How does an antibody grip a patch made of exposed backbone, prolines and charged side chains? Polar groups give up water when they are buried, so they need well-placed partners in return. That is the problem posed by this site on an ester cyclase from Streptacidiphilus pinicola.

The target sequence is: MGRGRPLTVEPLRTAVRDGLWRANPDLHMDVEWIAAHGDRVSAWCYGSGTHSATWVLPPSVGGFAGQALAPTGRRWRSACAVTYRIADGRIVDVWGIWDWLDLLSQVGVVTIGPSA

The starting antibody Fv is: VH: EVQLVESGPALVKPTQTLTLTCSFSGFSLSTPGVYVSWIRQPPGKALEWLALIIINEDDDYITYSSSLKTRLTISKDTSKSQVVLTMTNMDPVDTATYYCARNEVIRKDNTYYIELWGRGTLVTVSS VL: QPVLTQPPSASGTPGQRVTISCSGSSSNIGNYAISWYQQVPGTAPKLLIYGNNKRPSGVPDRFSGSKSATSASLAISGLQSEDEADYYCAADTGGSTVNIVFGGGTKLTVL

Predicted starting complex, target first:
């Protein structure tokens, strides 16, 4: 596969609000690095939160997409990378990758084999 | 003004079940991310955290002190703006002032503290 | 489960600076978010300091908090008679789930 299609700002805002922030009301994002080249800005980030409400996983999780995770109460911190394309002083495209394996392992819904 | 008020019996006999109600005013329990703790303090002794409920639109998350987990239950009644703590099998050592409290979060590191305390209610357990 | 240790008592005279310590049973309290509470006898506790060193609105600036890798401190400068109270440190230990523990408390006497 290559990359998915870029999202516009409004659909991205809705996905973050209705999924990530709903399930993790204390969500915090740290930017570790930021770099620009041409009309693109990329950031390496860490997000953190406490999984305290039902979390419907987005398509970017792959095989777990659409699963509803009952609140675990567990804290997590995981890496993400985001790239923005800027045109006329506005964000016009967004691409993102989140370390879902690390996140889901921390909240206790994923374990890696082998089975005991 | 935001307020929390505890209510319940002042006297309980050993083995009975204690039910305490925390009533809220000045904010809504239907707001996502409301955090409520129960804490107790035996006369002349230190504070002891009992339980936390994280109240959300669809589901709540509940956690209890490990030493008291089998005796505690939290529930909520959003229509009455109340959180209820139930503690089974009361014993004279459970005599204490019981507080409900609202927690807040330090978002930078997702750590919690107690922002606002109720006035407390003294519960005496005696035969 | 971490234990927070405070001296059982402290004292000072009006106008002095008093420091109350809070140390953890683990070797590195520096990962904890420390908060401090004042309890005037017969009343509910009140938040004085959160996030190690932050004051909520309405708390006088003569109350300050600090933390090192091994301990946390509450300092009260310009001590006043109304500062006579019990003082508790508390920590969210920063583990996988929320867990708040309290210190044993320090009774402050203003002489």
């Amino acid at each position: 596969m290559g990359r998915g299609r870029p999202l516009t700002v409004e659909p991205l805002r809705t996905a973050v609000r209705d999924g990530l922030w709903r399930a993790n009301p204390d969500l915090h994002m740290d930017v570790e690095w930021i770099a620009a080249h041409g009309d693109r800005v990329s950031a390496w980030c860490y997000g953190s939160g406490t999984h305290s409400a039902t979390w419907v996983l987005p398509p970017s999780v792959g095989g777990f997409a659409g699963q509803a995770l009952a609140p675990t109460g567990r804290r997590w911190r995981s890496a993400c990378a985001v790239t923005y394309r800027i045109a006329d002083g506005r964000i016009v495209d967004v691409w993102g990758i989140w370390d879902w394996l690390d996140l889901l392992s921390q909240v206790g819904v994923v374990t890696i084999g082998p089975s005991a | 003004e935001v307020q929390l008020v505890e209510s319940g019996p002042a006297l309980v006999k050993p083995t009975q079940t204690l039910t305490l109600t925390c009533s809220f005013s000045g904010f809504s329990l239907s707001t996502p991310g409301v955090y409520v703790s129960w804490i107790r303090q035996p006369p002349g002794k230190a504070l002891e955290w009992l339980a936390l409920i994280i109240i959300n639109e669809d589901d709540d998350y509940i956690t209890y002190s490990s030493s008291l987990k089998t005796r505690l239950t939290i529930s909520k009644d959003t229509s009455k703006s109340q959180v209820v703590l139930t503690m089974t099998n009361m014993d004279p050592v459970d005599t204490a002032t019981y507080y409900c409290a609202r927690n807040e979060v330090i978002r930078k590191d997702n750590t919690y503290y107690i922002e606002l305390w109720g006035r407390g209610t003294l519960v005496t357990v005696s035969s | 489960q971490p234990v927070l240790t405070q001296p059982p008592s402290a004292s000072g005279t009006p106008g002095q600076r008093v420091t109350i310590s809070c140390s953890g049973s683990s070797s590195n309290i520096g990962n904890y978010a420390i908060s401090w509470y004042q309890q005037v006898p017969g009343t509910a506790p009140k938040l004085l300091i959160y996030g190690n060193n932050k004051r909520p609105s309405g708390v006088p600036d003569r109350f300050s908090g600090s933390k090192s890798a091994t301990s946390a401190s509450l300092a009260i400068s310009g001590l006043q008679s109304e500062d006579e109270a019990d003082y508790y440190c508390a920590a969210d230990t920063g583990g996988s789930t929320v867990n708040i523990v309290f210190g044993g408390g320090t009774k402050l006497t203003v002489l």

Every structure and every effect on binding here is a computed prediction, not a measurement. HC and LC mark the antibody's heavy and light chains, each numbered sequentially, and residues without a prefix belong to the target. Each design is made from the baseline, the best design so far, and compared with it.

After HC R107H + HC K108Q + HC N110L + LC S96Q, how well does the antibody bind? Probably less well than before, and the complex cannot be modelled reliably. In the baseline's CDR-H3, HC R107 hydrogen-bonds to the P25 backbone, and HC N110 to D26 and S48. Leucine cannot make such side-chain bonds, though the other swaps may share the blame.

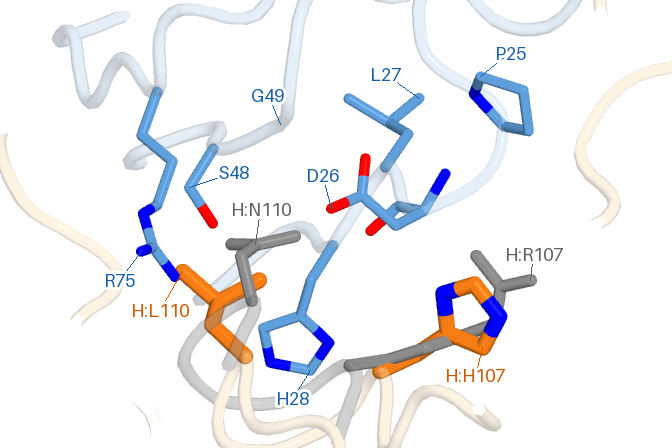
HC N110L and HC R107H are overlaid on the baseline pose near P25, D26 and S48, with old side chains gray, new ones orange and target residues blue. The close-ups each come from a single predicted structure, whose polar contacts are dashed; only those that persist from model to model count as bonds in the text.

Should we expect HC N56S + HC E57D + HC N110H + LC G94W to leave binding intact, or change it? Change it for the worse, the prediction says, with no dependable placement. In CDR-H2, HC N56 bonds to the S52 backbone and HC E57 forms a salt bridge with R22. Shorter side chains may fall short of both, while histidine may crowd the HC N110 site.

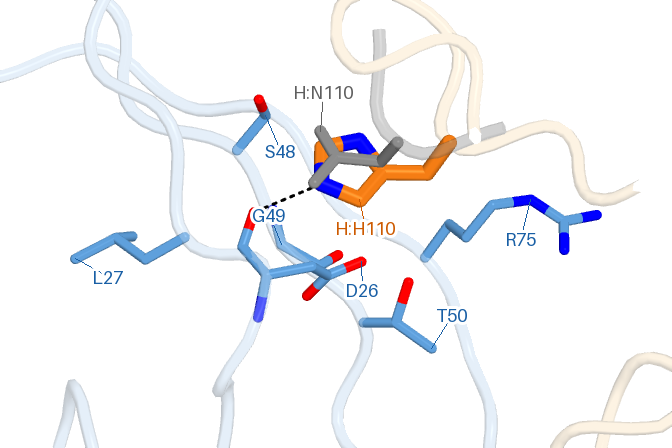
HC N110H is shown with D26, S48 and R75.

Does HC I54P + HC N110D + LC S96I + LC T97P undermine what the baseline does well? Yes, predicted binding weakens and the arrangement is uncertain. Aspartate would put negative charge beside D26. The prolines may also distort CDR-H2, where HC I54 rests against S52, and CDR-L3, whose backbone holds R75.

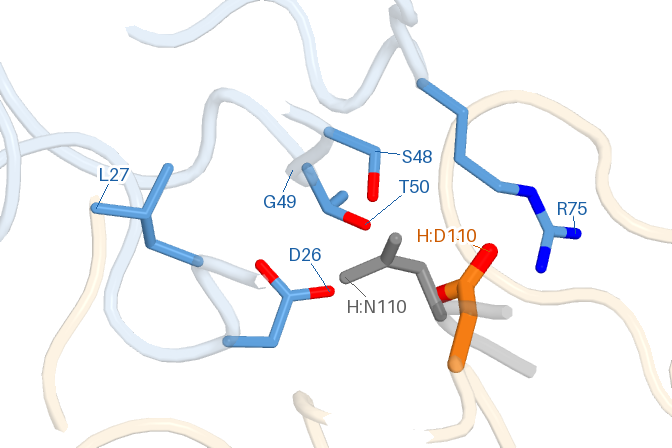
HC N110D is overlaid on the baseline pose beside D26, S48 and R75.

Is HC D60S likely to strengthen binding? Yes, by a large predicted margin, and it becomes the baseline. This CDR-H2 position only grazes P71 with either side chain, but its neighbors shift. HC D59 takes over from HC D58 in pairing with R22 and meets A53, while HC R107 gains a bond to the L27 backbone. Removing one charge from a run of acidic residues may let the loop settle better.

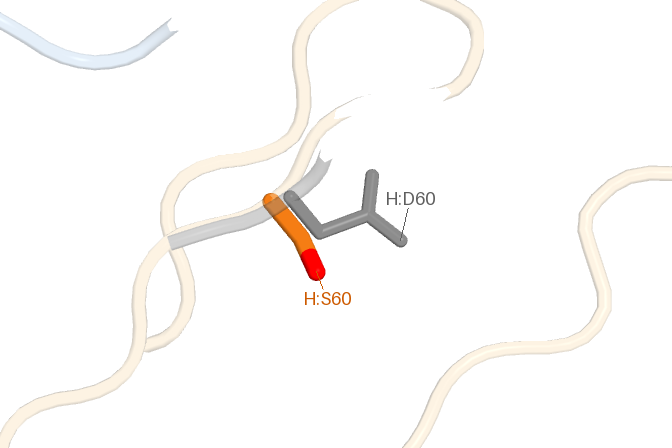
HC D60S is shown with no target residue close enough to draw.

After LC G94F + LC N99P, how well does the antibody bind? Probably far less well, and no trustworthy complex emerges. LC G94 only brushes R75 and LC N99 has no steady contact, so lost contacts explain little. A bulky ring and a rigid proline may reshape CDR-L3.

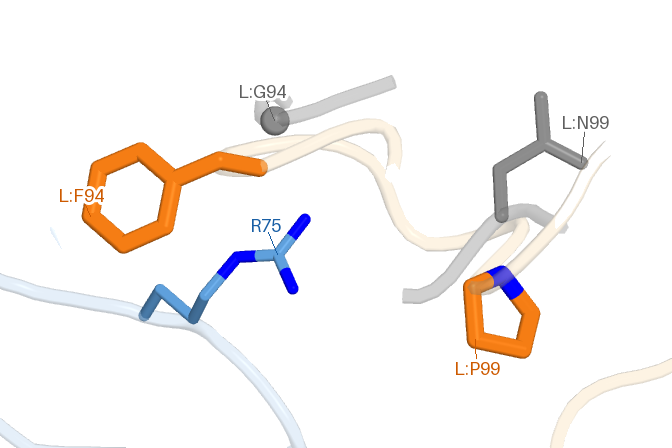
LC G94F and LC N99P are overlaid on the baseline pose near R75.

Will HC Y35F + HC D59S + HC N110D + LC D92S preserve binding, or change it? The predicted change is much for the worse, with the pose unresolved. Serines remove the charges that pair HC D59 with R22 and LC D92 with R75, and aspartate again lands by D26. Any of these could be responsible.

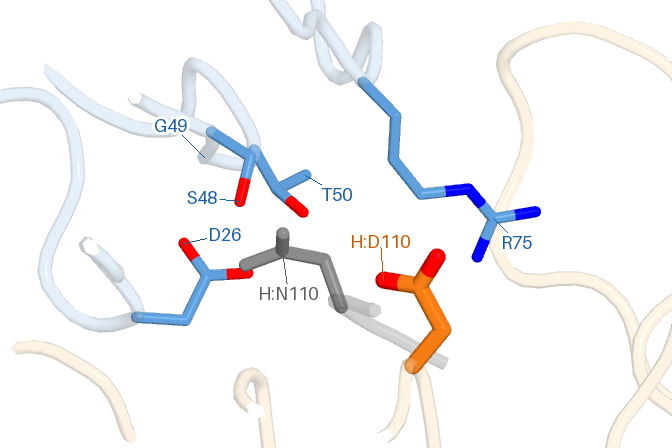
HC N110D is overlaid on the baseline pose near D26, S48 and R75.

Does HC E57D + HC R107H undercut the baseline? Yes, severely in the prediction, which cannot place the antibody with confidence. Both swaps shorten a side chain. Histidine probably cannot reproduce the bonds from HC R107 to the P25 and L27 backbone, and aspartate may meet R22 differently.

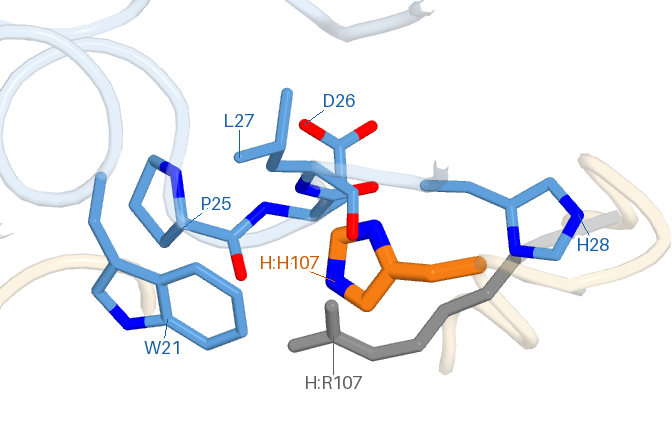
HC R107H is overlaid on the baseline pose beside P25, D26 and L27.

Is HC Y35N + HC Y61R likely to tighten binding? No, it probably weakens it. In CDR-H2, arginine still lies along P71, T72 and G73 but lacks the tyrosine's bond to the T72 backbone. In CDR-H1, asparagine gives up a faint contact with P25 and D26. HC Y112 also loses its bond to D26, so the cost may spread beyond the swaps.

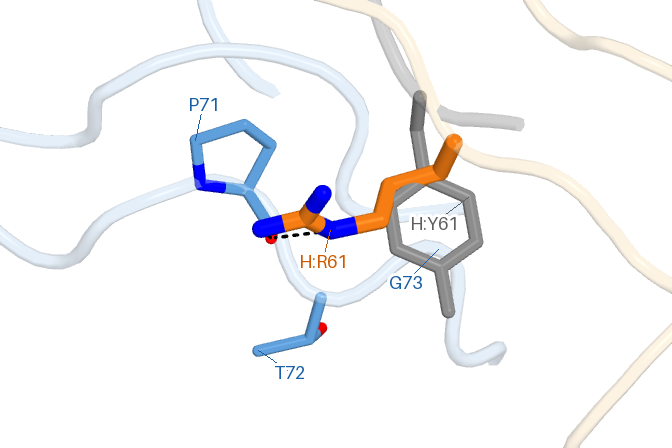
HC Y61R is shown against P71, T72 and G73.

After LC G95A, how well does the antibody bind? Probably less well than before. This CDR-L3 position keeps its backbone bond to R75, although the distant HC R107 loses its bond to L27. The local contacts do not explain the result, but glycine may permit a loop shape that alanine strains.

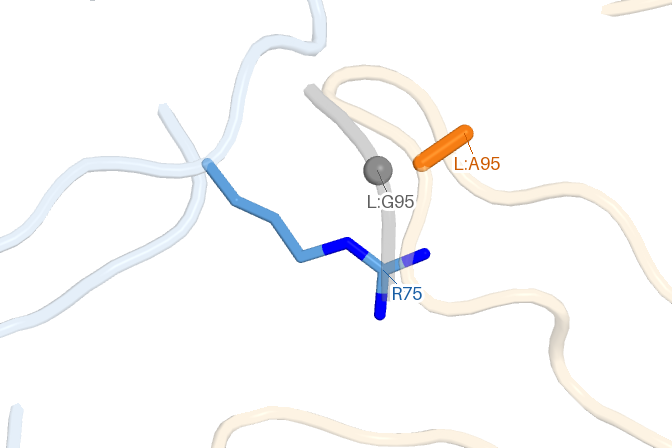
LC G95A is shown beside R75.

Should we expect HC E57H + HC D59P + HC S60G + LC D92K to maintain binding, or alter it? Alter it, greatly for the worse in the prediction, and without a credible complex. The acids pairing with R22 disappear, as does the side chain that bonds to T54. Lysine also puts positive charge where an acid held R75.

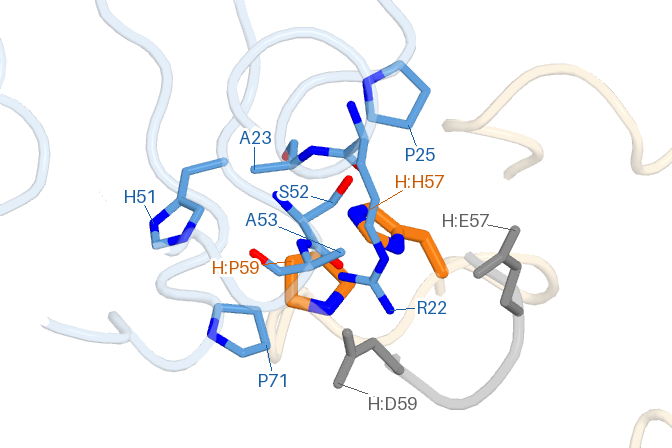
HC D59P and HC E57H are overlaid on the baseline pose near R22, A53 and P71.

Does HC G33V + LC S96Y + LC V98I + LC N99R undermine the baseline's strengths? No, it builds on them, and better predicted binding makes it the new baseline. Valine in CDR-H1 settles against P25, which glycine hardly reached. Tyrosine in CDR-L3 keeps the backbone bond with R75 and adds contact with R74 and Q106. The other swaps touch only lightly, and HC I54 and LC T97 lose contacts. Added packing plausibly helps, though no swap is tested alone.

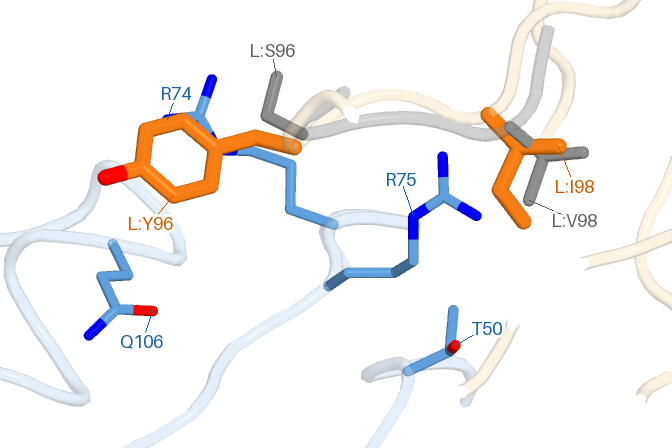
LC S96Y and LC V98I are shown with T50, R74, R75 and Q106.

Is HC D59G + HC Y61I + LC G94Q + LC Y96L likely to improve binding? No, it probably weakens it greatly, leaving the placement in doubt. Glycine forfeits the side-chain bonds to R22 and T54. Isoleucine and leucine stay hydrophobic but lack the broad rings that covered P71 to G73 and reached R74 and Q106.

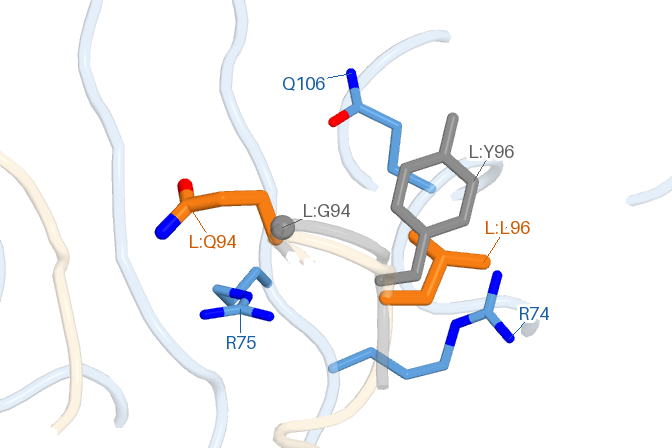
LC Y96L and LC G94Q are overlaid on the baseline pose near R74, R75 and Q106.

After HC K108P, how well does the antibody bind? Probably less well. Yet proline sits against H28, which lysine only skimmed, its backbone bonds to S48, and HC R107 gains contacts too. These gains do not explain the outcome, and stiffening CDR-H3 may carry a cost of its own.

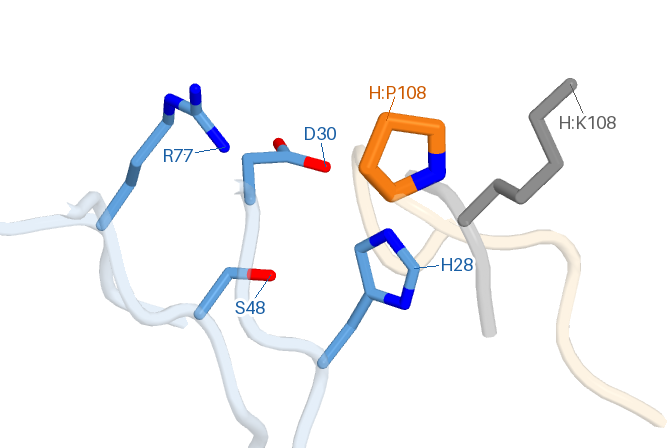
HC K108P is shown with H28 and S48.

Will HC I54L + HC Y61R + HC N110F + LC G94A leave binding as it is, or shift it? The computed shift is sharply for the worse, with no reliable structure. Phenylalanine brings a nonpolar ring to where HC N110 bonds to D26 and S48. Arginine again displaces the tyrosine that bonds to T72, so the cause may be shared.

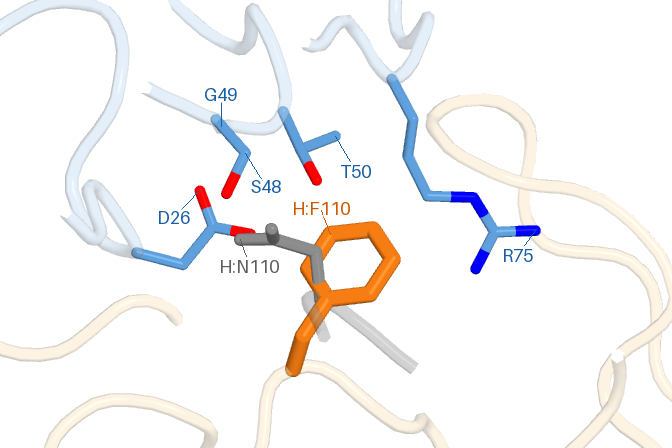
HC N110F is overlaid on the baseline pose near D26, S48 and R75.

Does HC E57W + HC T111K erode what the baseline does well? No, predicted binding improves, and both swaps join the baseline. Tryptophan trades a salt bridge for packing against R22, a natural pairing of aromatic ring and arginine. Lysine in CDR-H3 puts like charge near R75, which would normally be unfavorable. HC I54 regains S52, HC N56 meets P25 and the LC G94 backbone bonds to R75, so the benefit may be partly indirect.

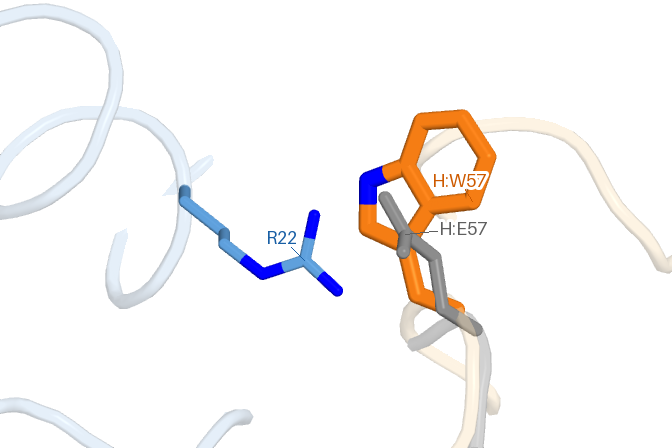
HC E57W is shown beside R22.

Is LC D92Y likely to strengthen binding? No, it probably weakens it greatly, and the modelled complex becomes unreliable. This lone CDR-L3 swap replaces the acid that pairs with R75 by a large neutral ring. Lost charge, added bulk or both could account for it.

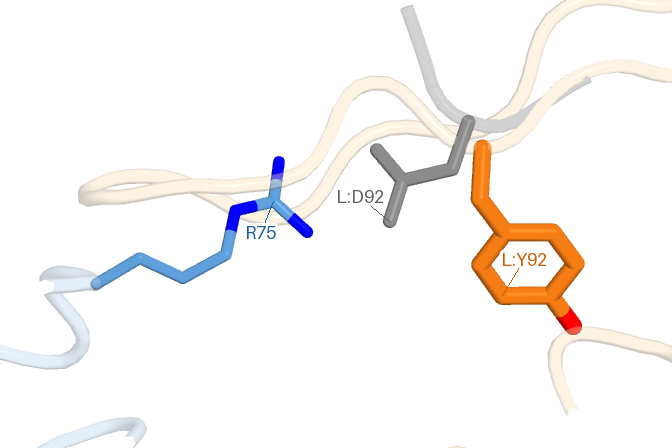
LC D92Y is overlaid on the baseline pose beside R75.

The best design overall carries HC G33V + HC E57W + HC D60S + HC T111K + LC S96Y + LC V98I + LC N99R. It is predicted to bind far better than the start, with moderate confidence in its interface.

Its sequence is: VH: EVQLVESGPALVKPTQTLTLTCSFSGFSLSTPVVYVSWIRQPPGKALEWLALIIINWDDSYITYSSSLKTRLTISKDTSKSQVVLTMTNMDPVDTATYYCARNEVIRKDNKYYIELWGRGTLVTVSS VL: QPVLTQPPSASGTPGQRVTISCSGSSSNIGNYAISWYQQVPGTAPKLLIYGNNKRPSGVPDRFSGSKSATSASLAISGLQSEDEADYYCAADTGGYTIRIVFGGGTKLTVL

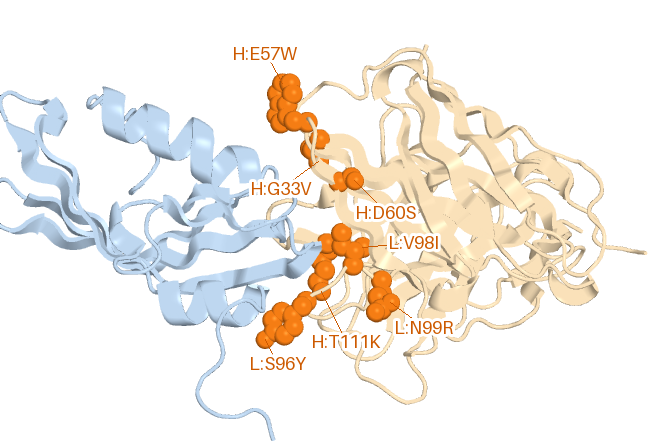
The final complex is shown with the target pale blue, the antibody pale orange and the changed side chains as orange spheres.

So what does this target want? The predictions favor an acid at LC 92 for R75, supported by CDR-L3 backbone bonds and glycine at LC 95. Around D26, they favor asparagine at HC 110, arginine at HC 107 and tyrosine at HC 112. Aspartate at HC 59 serves T54, and tyrosine at HC 61 covers P71 to G73. Serine is preferred over aspartate at HC 60. Valine at HC 33 and aromatic rings at HC 57 and LC 96 appear to suit P25, R22 and R74, respectively, though each arrived with other swaps.

The predictions discourage new prolines in these loops and removing the acid facing R75. Every design that replaces HC N110, HC R107 or HC Y61 also fares worse, although always with other changes present. On this surface, the predictions favor keeping the polar core and adding packing around its edges.